Researcher: The target is an EthD family reductase from Streptomyces apricus: MIKMVMTLKRREGMTHDEFTHYQRNVHRPLLMSIPEAEQYIRRFVVSYPVPVPNCPEPDYDSVVETWFDTMDDLNALLFSENFLKTVDPDHKNFVDLNSFGSIISEEEVVIGADLTG

The starting binder is an antibody Fv: VH: EVQLQESGPSLVKPSQTLSLTCSVTGDSVDIGFWSWIRKFPGNKLEYMGYIDFLEDTYYHPSLKSRISITRDTSKNQYYLQLNSVTTEDTATYYCARLGFEYWGQGTSVTVSS VL: DIVLTQSPATLSVTPGDSVSLSCRASQSVESDLHWYQQKSHESPRLLIKYASRLASGIPSRFSGSGSGTDFTLSINSVETEDFGMYFCQQSYSEPTTFGGGTKLEIK

Predicted complex (target, then binder):
């Protein structure tokens, strides 16, 4: 099981609400519309910041986690023509690409192995 | 600080087209999402739709056949056009940026013969 | 469309009373539920964002709670400037929708 983690910051001039709206209602449906997304993605989670009293504003507007069975499955999505032609180019419309972060990782579950079933 | 101001006719005859302008200052309409909302007599609020920075639009399904939202970035304005109005379109019309922290003052429009 | 049902439709109180206004969604909106105040001849004013986040400049006597389908706006010790209409709004699913409103009026 391979997990890709992406940290996303809104593009300059966009509000957090507009970023969240775009990601939820424009970008996420675009990703889910390609056959490779259904075929290769096993779990897809978007985390949005919550306000914490007396804490600075978060550095990111969302964190996206995407699980795949194998590295080959991850590559089959990310290098597909549908992803490269339609999904990936959409990131510049709402994401500050200079602040974009990404890792590909394997999880080590230390506590809570039963939470995901 | 973002400010929005609606302008347009206060009276429109049935079957005509209602045209409203939203003038924006303190920010640019060439980014973000710019909405129209109306409040009917009896205090019911209805979200009408938006235009975004890509000129993509979203329209409430009940209005989709009659509504058009456009923008002019050189004037920093965006517009509502509602075709074939009836007395049921009598309302106060507001422009607002998505997130609805910033609203115009509202403009009252009566549809009457 | 996600229907938001506000209750009561009218709430008559004396200044100093504490009140709770209800908003119930026809399906889960998670925490994407927001509250607005509208006084006569004014534009709506954002009070609470994302169920519980107090908007900038809003007095601390206002608070919000809830998630999923059941949400509450609370006003601790109502002041005379608080009378007016209160609306909830969901941003979870298009089209965004508003509740029918609760009128807060002086007894």
């Amino acid at each position: 099981m391979i997990k890709m983690v992406m940290t996303l910051k809104r593009r300059e001039g966009m509000t957090h609400d507009e970023f969240t709206h775009y990601q939820r209602n424009v970008h996420r449906p675009l990703l889910m519309s390609i056959p490779e997304a259904e075929q290769y993605i096993r779990r897809f989670v978007v985390s949005y910041p919550v306000p914490v009293p007396n804490c600075p504003e978060p550095d990111y507007d969302s964190v996206v986690e995407t699980w795949f069975d194998t590295m080959d499955d991850l590559n089959a999505l990310l290098f597909s023509e549908n992803f490269l032609k339609t999904v990936d180019p959409d990131h510049k419309n709402f994401v500050d690409l200079n602040s974009f972060g990404s890792i590909i990782s394997e999880e080590e579950v230390v506590i809570g192995a039963d939470l995901t079933g | 600080e973002v400010q929005l101001q609606e302008s347009g006719p206060s009276l429109v005859k049935p079957s005509q087209t209602l045209s409203l302008t939203c003038s924006v200052t303190g920010d640019s309409v060439d980014i973000g999402f710019w909405s129209w909302i109306r409040k009917f007599p009896g205090n019911k609020l209805e979200y009408m739709g938006y235009i975004d920075f890509l000129e993509d639009t979203y329209y409430h399904p009940s209005l989709k056949s009659r509504i058009s939202i456009t923008r002019d970035t050189s004037k920093n304005q965006y517009y509502l056009q509602l075709n074939s109005v009836t007395t049921e379109d009598t309302a106060t019309y507001y422009c607002a940026r998505l997130g609805f922290e910033y609203w115009g003052q509202g403009t009252s429009v009566t549809v009457s013969s | 469309d996600i229907v938001l049902t506000q209750s009561p439709a009218t709430l008559s109180v004396t200044p100093g009373d504490s009140v709770s206004l209800s908003c119930r969604a026809s399906q889960s909106v998670e925490s994407d539920l927001h509250w607005y105040q509208q006084k006569s001849h004014e534009s709506p004013r954002l009070l609470i964002k994302y169920a519980s986040r107090l908007a900038s400049g809003i007095p601390s006597r206002f608070s919000g709670s809830g998630s999923g389908t059941d949400f509450t706006l609370s006003i601790n010790s109502v002041e005379t400037e608080d009378f007016g209409m209160y609306f909830c709004q969901q941003s979870y699913s298009e089209p965004t929708t508003f509740g029918g409103g609760t009128k807060l009026e002086i007894k």

How does it sit?

Modeller: Every structure and outcome here is computed rather than measured. Numbering is sequential along each chain; HC and LC mark the binder's heavy and light chains, and unprefixed residues are the target's.

The Fv sits over a helix. HC Phe33, HC Phe53 and HC Leu98 together cover Met14, Glu18, His21 and Tyr22, while HC Tyr50 hydrogen-bonds to His21. Salt bridges join HC Arg97 to Glu18, LC Lys49 to Asp17 and LC Asp32 to Arg24. This is our initial baseline.

Researcher: What does HC I31H/L98S do? The isoleucine touches Arg11, Gly13 and Met14; the leucine, Asp17, Glu18 and His21.

Modeller: It is predicted to destabilize the complex greatly. No reliable pose emerges, so lost hydrophobic packing is only a guess.

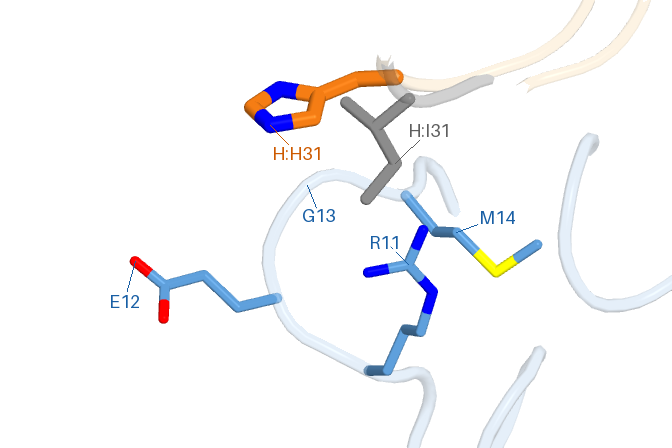
HC I31H near Arg11, Gly13 and Met14, with the old side chain gray, the new orange and target residues blue. Dashes in these pictures mark polar contacts in a single prediction; only those that persist from model to model count as bonds in the text.

Researcher: And HC I31Q/L54R, replacing that same isoleucine and a leucine against Tyr22 and Asn93?

Modeller: This mutant is predicted to stabilize the complex and becomes the baseline. HC Gln31 hydrogen-bonds to Arg11, HC Arg54 retains the Tyr22 contact, and LC Tyr92 now meets Arg24. Glutamine's amide may suit Arg11 better than a hydrocarbon does, though neither edit is isolated.

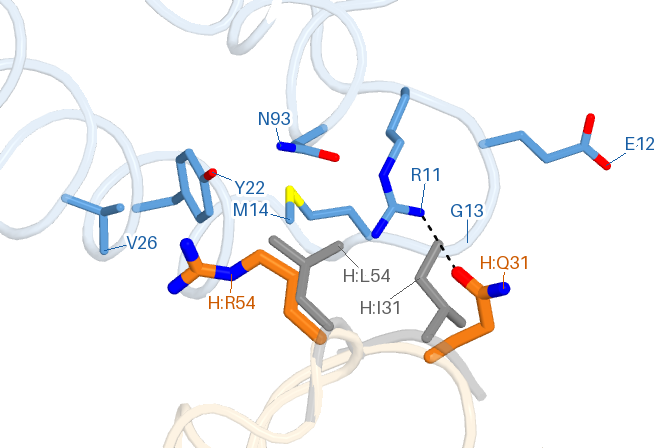
HC I31Q/L54R with Arg11, Gly13, Tyr22 and Asn93.

Researcher: What about HC L98M/LC D32E, changing the leucine on the helix and Arg24's salt-bridge partner?

Modeller: Stabilization is predicted, so both carry forward. HC Met98 lies against Glu18 and His21, leaving Asp17, and LC Glu32 keeps the bridge. Longer, flexible side chains may fit more comfortably, but the contacts show no clear gain.

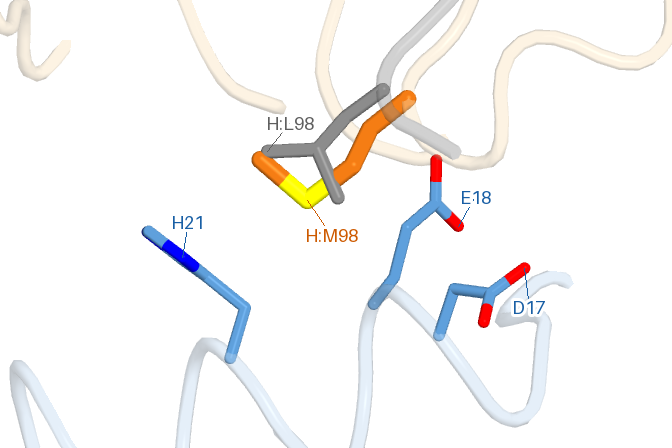
HC L98M with Asp17, Glu18 and His21.

Researcher: HC G32P/LC Y92F? The glycine grazes Gly13 and Glu18; the tyrosine meets Arg24, with a backbone hydrogen bond.

Modeller: The pair is predicted to destabilize the complex. Proline reaches Met14 and Glu18, but HC Gln31 and HC Phe33 lose their hydrogen bonds, and HC Phe53 leaves Met14. LC Phe92 keeps only the backbone bond. Proline's rigidity may distort the loop.

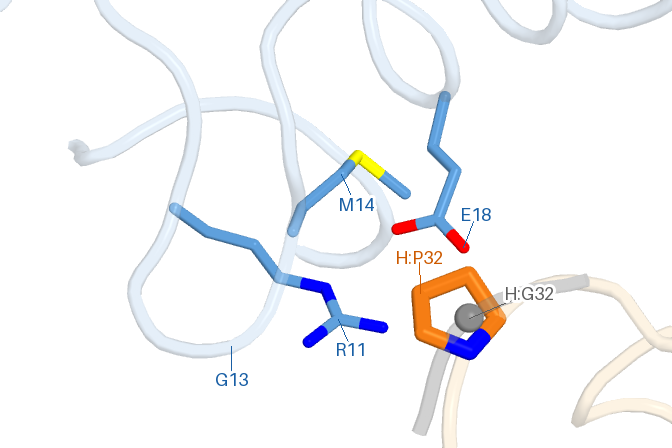
HC G32P with Gly13, Met14 and Glu18.

Researcher: And HC G32D/LC Y92F, at the same positions?

Modeller: Strong destabilization is predicted. The aspartate pairs with Arg11 but sits near Glu18, probably repelling it. HC Gln31 loses its bond to Arg11, LC Glu94 its bond to His21, and LC Phe92 only brushes Arg24.

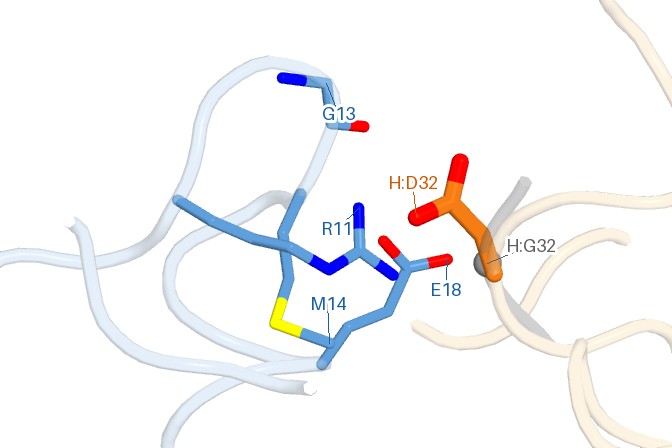
HC G32D with Arg11 and Glu18.

Researcher: How does HC R54G/R97I fare? HC Arg54 touches Tyr22, while HC Arg97 bridges to Glu18 and hydrogen-bonds to Gly13's backbone.

Modeller: It is predicted to destabilize the complex severely, leaving no dependable pose. Isoleucine cannot supply either polar interaction, a plausible cause, though the glycine may contribute.

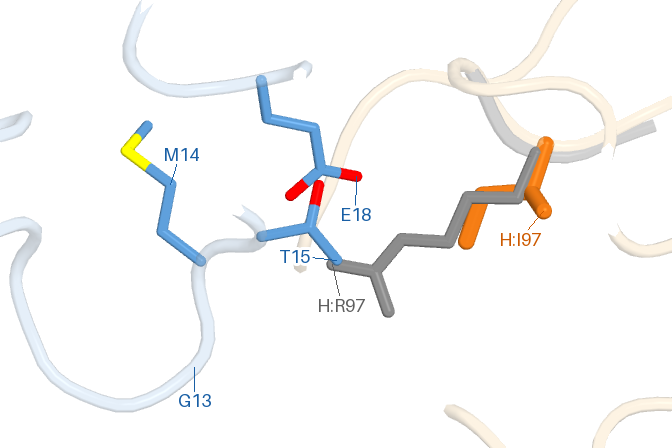
HC R97I with Gly13 and Glu18.

Researcher: HC G32Y/LC Y50Q? That changes the glycine near Glu18 and a tyrosine that contacts His16 and Pro51 and hydrogen-bonds to Asp17.

Modeller: The predicted complex is far less stable, and its geometry is uncertain. Perhaps a ring cannot fit where glycine sits, or glutamine cannot replace tyrosine's packing.

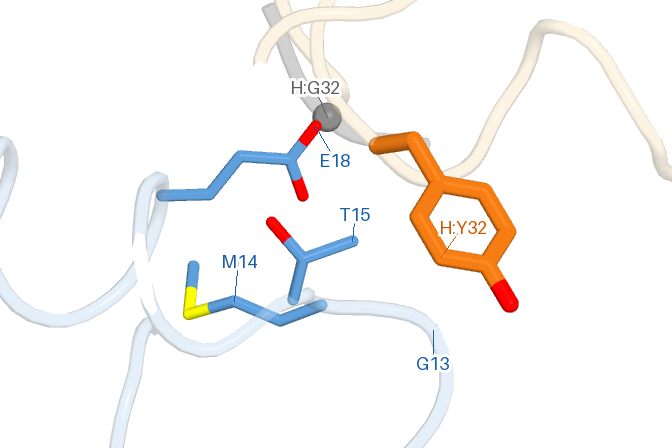
HC G32Y with Gly13, Met14 and Glu18.

Researcher: What of LC E30L/S31F? The glutamate has no lasting contact, and the serine just skims Val50.

Modeller: These edits are predicted to stabilize the complex and join the baseline. LC Leu30 rests on Tyr48 and LC Phe31 on Val50, probably burying a hydrophobic patch that the polar residues leave unused.

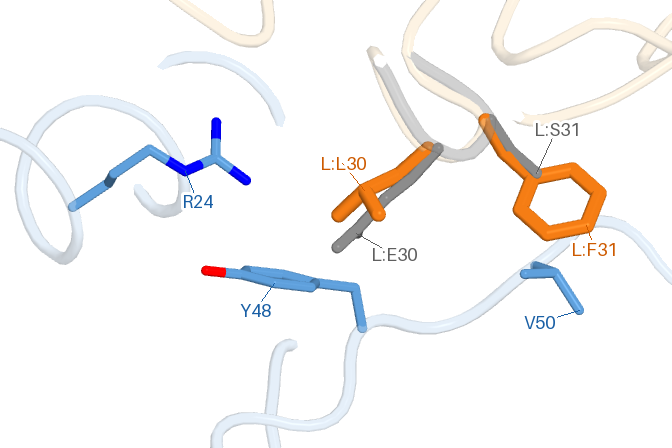
LC E30L/S31F with Tyr48 and Val50.

Researcher: LC E32D/S91L? The glutamate pairs with Arg24, which the serine lightly touches.

Modeller: The prediction is destabilization. Aspartate keeps the bridge and leucine only grazes Asp17 and Arg24, while LC Lys49 loses its bridge to Asp17. That loss may outweigh HC Met98's new contact there.

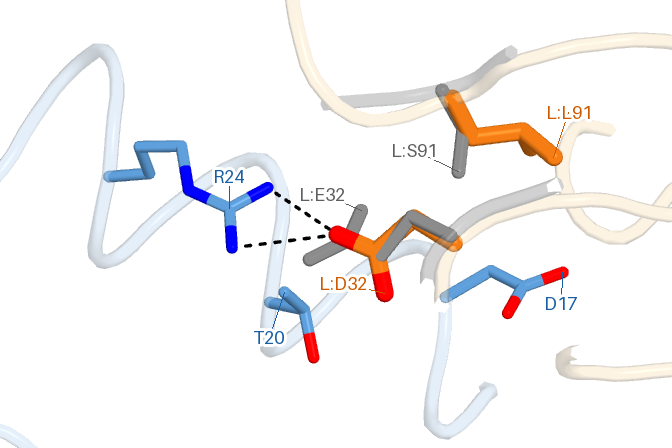
LC E32D/S91L with Asp17, Thr20 and Arg24.

Researcher: Consider HC G32D/LC R53F, altering the glycine beside Glu18 and an arginine against Pro51.

Modeller: This mutant is predicted to destabilize the complex sharply. LC Phe53 still meets Pro51, but the aspartate again pairs with Arg11 close to Glu18, and HC Gln31 loses its bond. Contacts with Met14 and Tyr48 also go. The repeated pattern suggests the aspartate is responsible.

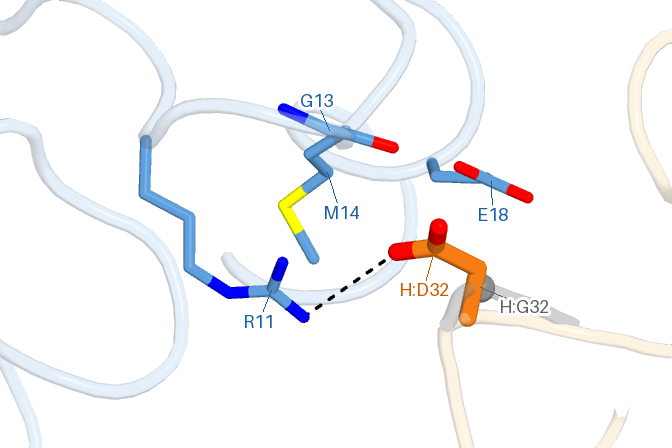
HC G32D among Arg11, Gly13, Met14 and Glu18.

Researcher: HC F33Y/Y50G? The phenylalanine covers Glu18, His21 and Tyr22; the tyrosine hydrogen-bonds to His21.

Modeller: Together they are predicted to destabilize the complex. HC Tyr33 keeps the backbone bond to Glu18 but loses Tyr22, and HC Gly50 makes no persistent contact. Either loss could matter.

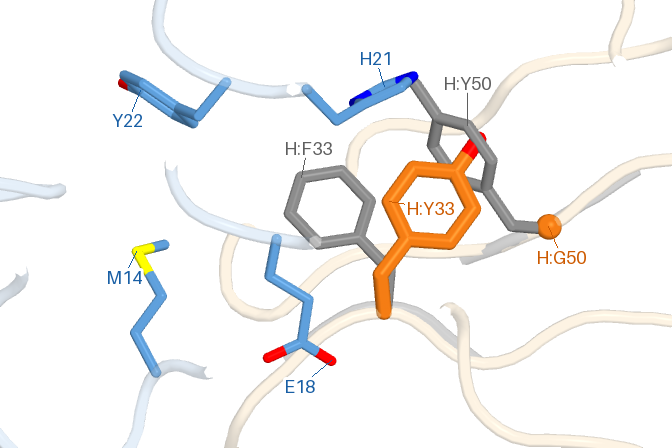
HC F33Y/Y50G with Glu18, His21 and Tyr22.

Researcher: And HC F33L/M98L, replacing that phenylalanine and the methionine against Glu18 and His21?

Modeller: Predicted stability falls. HC Leu98 regains Asp17 and HC Arg54 hydrogen-bonds to Tyr22, but HC Leu33 no longer reaches Tyr22. The new contacts apparently cannot make up for the ring, the methionine, or both.

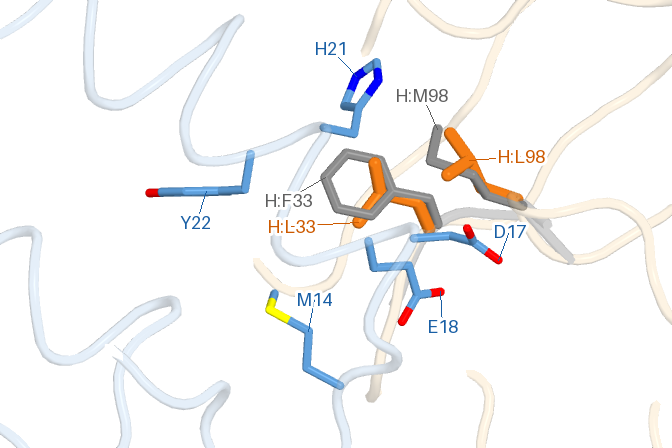
HC F33L/M98L with Asp17, Glu18, His21 and Tyr22.

Researcher: What if that ring edit comes as HC F33L/F53V? HC Phe53 lies against Met14, Tyr22 and Asn93.

Modeller: A large destabilization is predicted. Valine retains only Asn93, neither new residue touches Tyr22, and LC Leu30 leaves Tyr48. Shrinking both side chains probably leaves the interface underfilled.

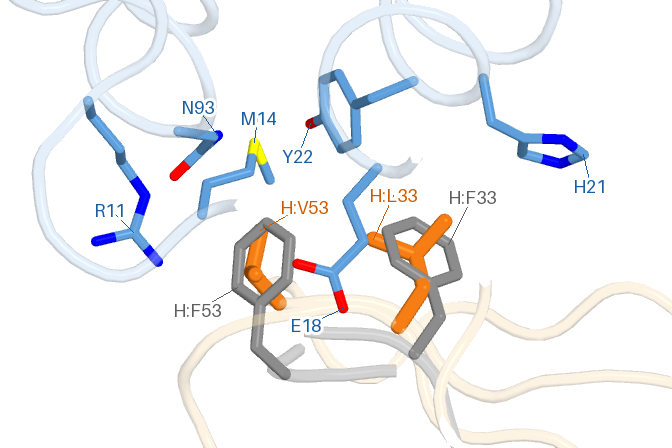
HC F33L/F53V with Met14, Tyr22 and Asn93.

Researcher: HC F53R/LC Y50S? These replace the ring on Met14 and Tyr22 and the tyrosine bonded to Asp17.

Modeller: They are predicted to destabilize the complex greatly. Arginine hydrogen-bonds to Asn93 but abandons Met14 and Tyr22 and approaches the likewise positive Arg11. Serine keeps only Pro51. Repulsion and lost packing may both contribute.

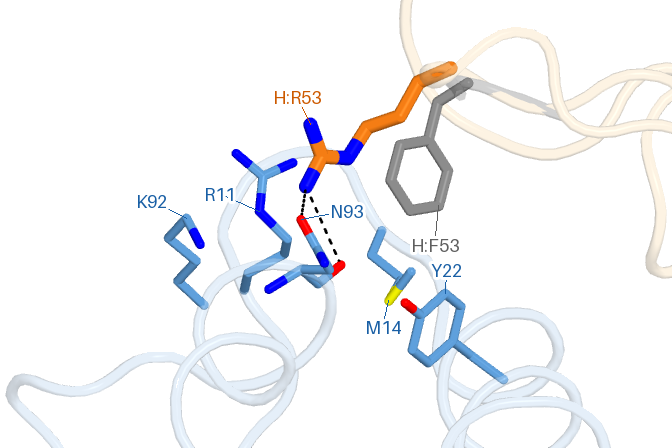
HC F53R with Arg11, Met14, Tyr22 and Asn93.

Researcher: And HC F53K/LC L30M, changing that same phenylalanine and the leucine on Tyr48?

Modeller: Here too, predicted stability drops steeply. Methionine preserves the Tyr48 contact. Lysine bonds to Asn93's backbone but sits near Arg11, which loses its bond to HC Gln31. Positive charge seems a poor substitute for this ring.

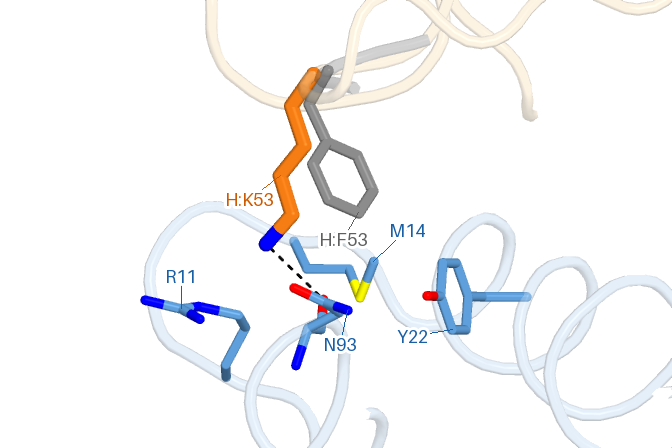
HC F53K with Arg11, Met14, Tyr22 and Asn93.

Researcher: HC F33N/LC F31L? The first ring spans Glu18, His21 and Tyr22; the second covers Val50.

Modeller: This is predicted to destabilize the complex strongly. Leucine still meets Val50, but asparagine holds only Glu18, and HC Tyr50 loses its bond to His21. A small polar side chain probably cannot cover this helix face.

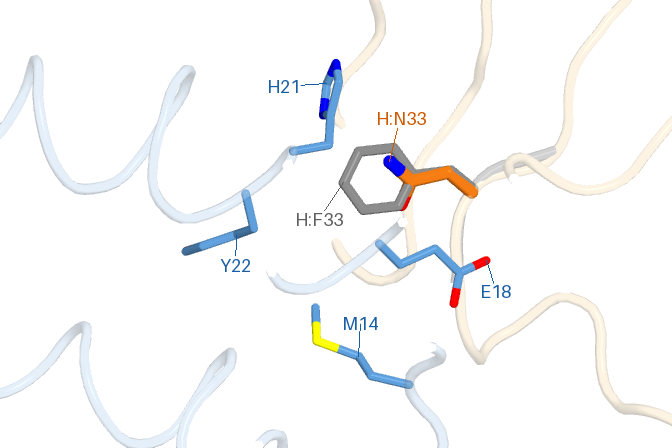
HC F33N with Glu18, His21 and Tyr22.

Researcher: What about HC M98A/LC L30Y? The methionine contacts Glu18 and His21, the leucine Tyr48.

Modeller: Severe destabilization is predicted. Alanine scarcely reaches Thr15 and Glu18, tyrosine finds no stable partner, and LC Tyr92 loses its backbone bond to Arg24. Lost packing at both sites is the likely cause.

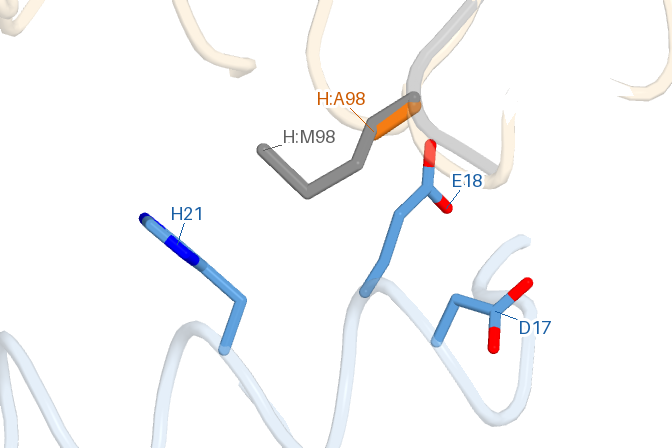
HC M98A with Asp17, Glu18 and His21.

Researcher: Which design is best overall?

Modeller: The baseline carrying HC I31Q/L54R/L98M and LC E30L/S31F/D32E, whose confidently modelled complex is predicted to be far more stable than the starting one: VH: EVQLQESGPSLVKPSQTLSLTCSVTGDSVDQGFWSWIRKFPGNKLEYMGYIDFREDTYYHPSLKSRISITRDTSKNQYYLQLNSVTTEDTATYYCARMGFEYWGQGTSVTVSS VL: DIVLTQSPATLSVTPGDSVSLSCRASQSVLFELHWYQQKSHESPRLLIKYASRLASGIPSRFSGSGSGTDFTLSINSVETEDFGMYFCQQSYSEPTTFGGGTKLEIK

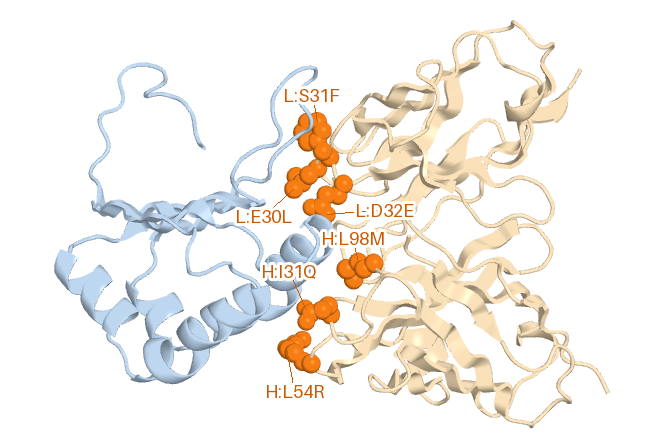
The whole final complex, with the target pale blue, the binder pale orange and side chains that differ from the start as orange spheres.

Researcher: What does this target want from a binder?

Modeller: Since the edits come in pairs, individual preferences are inferences. The predictions favor phenylalanine at HC 33 and HC 53 around Tyr22, methionine at HC 98 against the helix, and hydrophobic LC Leu30 and LC Phe31 over Tyr48 and Val50.

They also favor matched charges, with HC Arg97 facing Glu18, LC Lys49 facing Asp17 and LC Glu32 facing Arg24, plus hydrogen bonds from HC Gln31 to Arg11, HC Tyr50 to His21 and LC Tyr50 to Asp17.

They disfavor replacing HC Gly32, especially with an acid beside Glu18, placing positive charge at HC 53 near Arg11, and shrinking the side chains that cover the helix.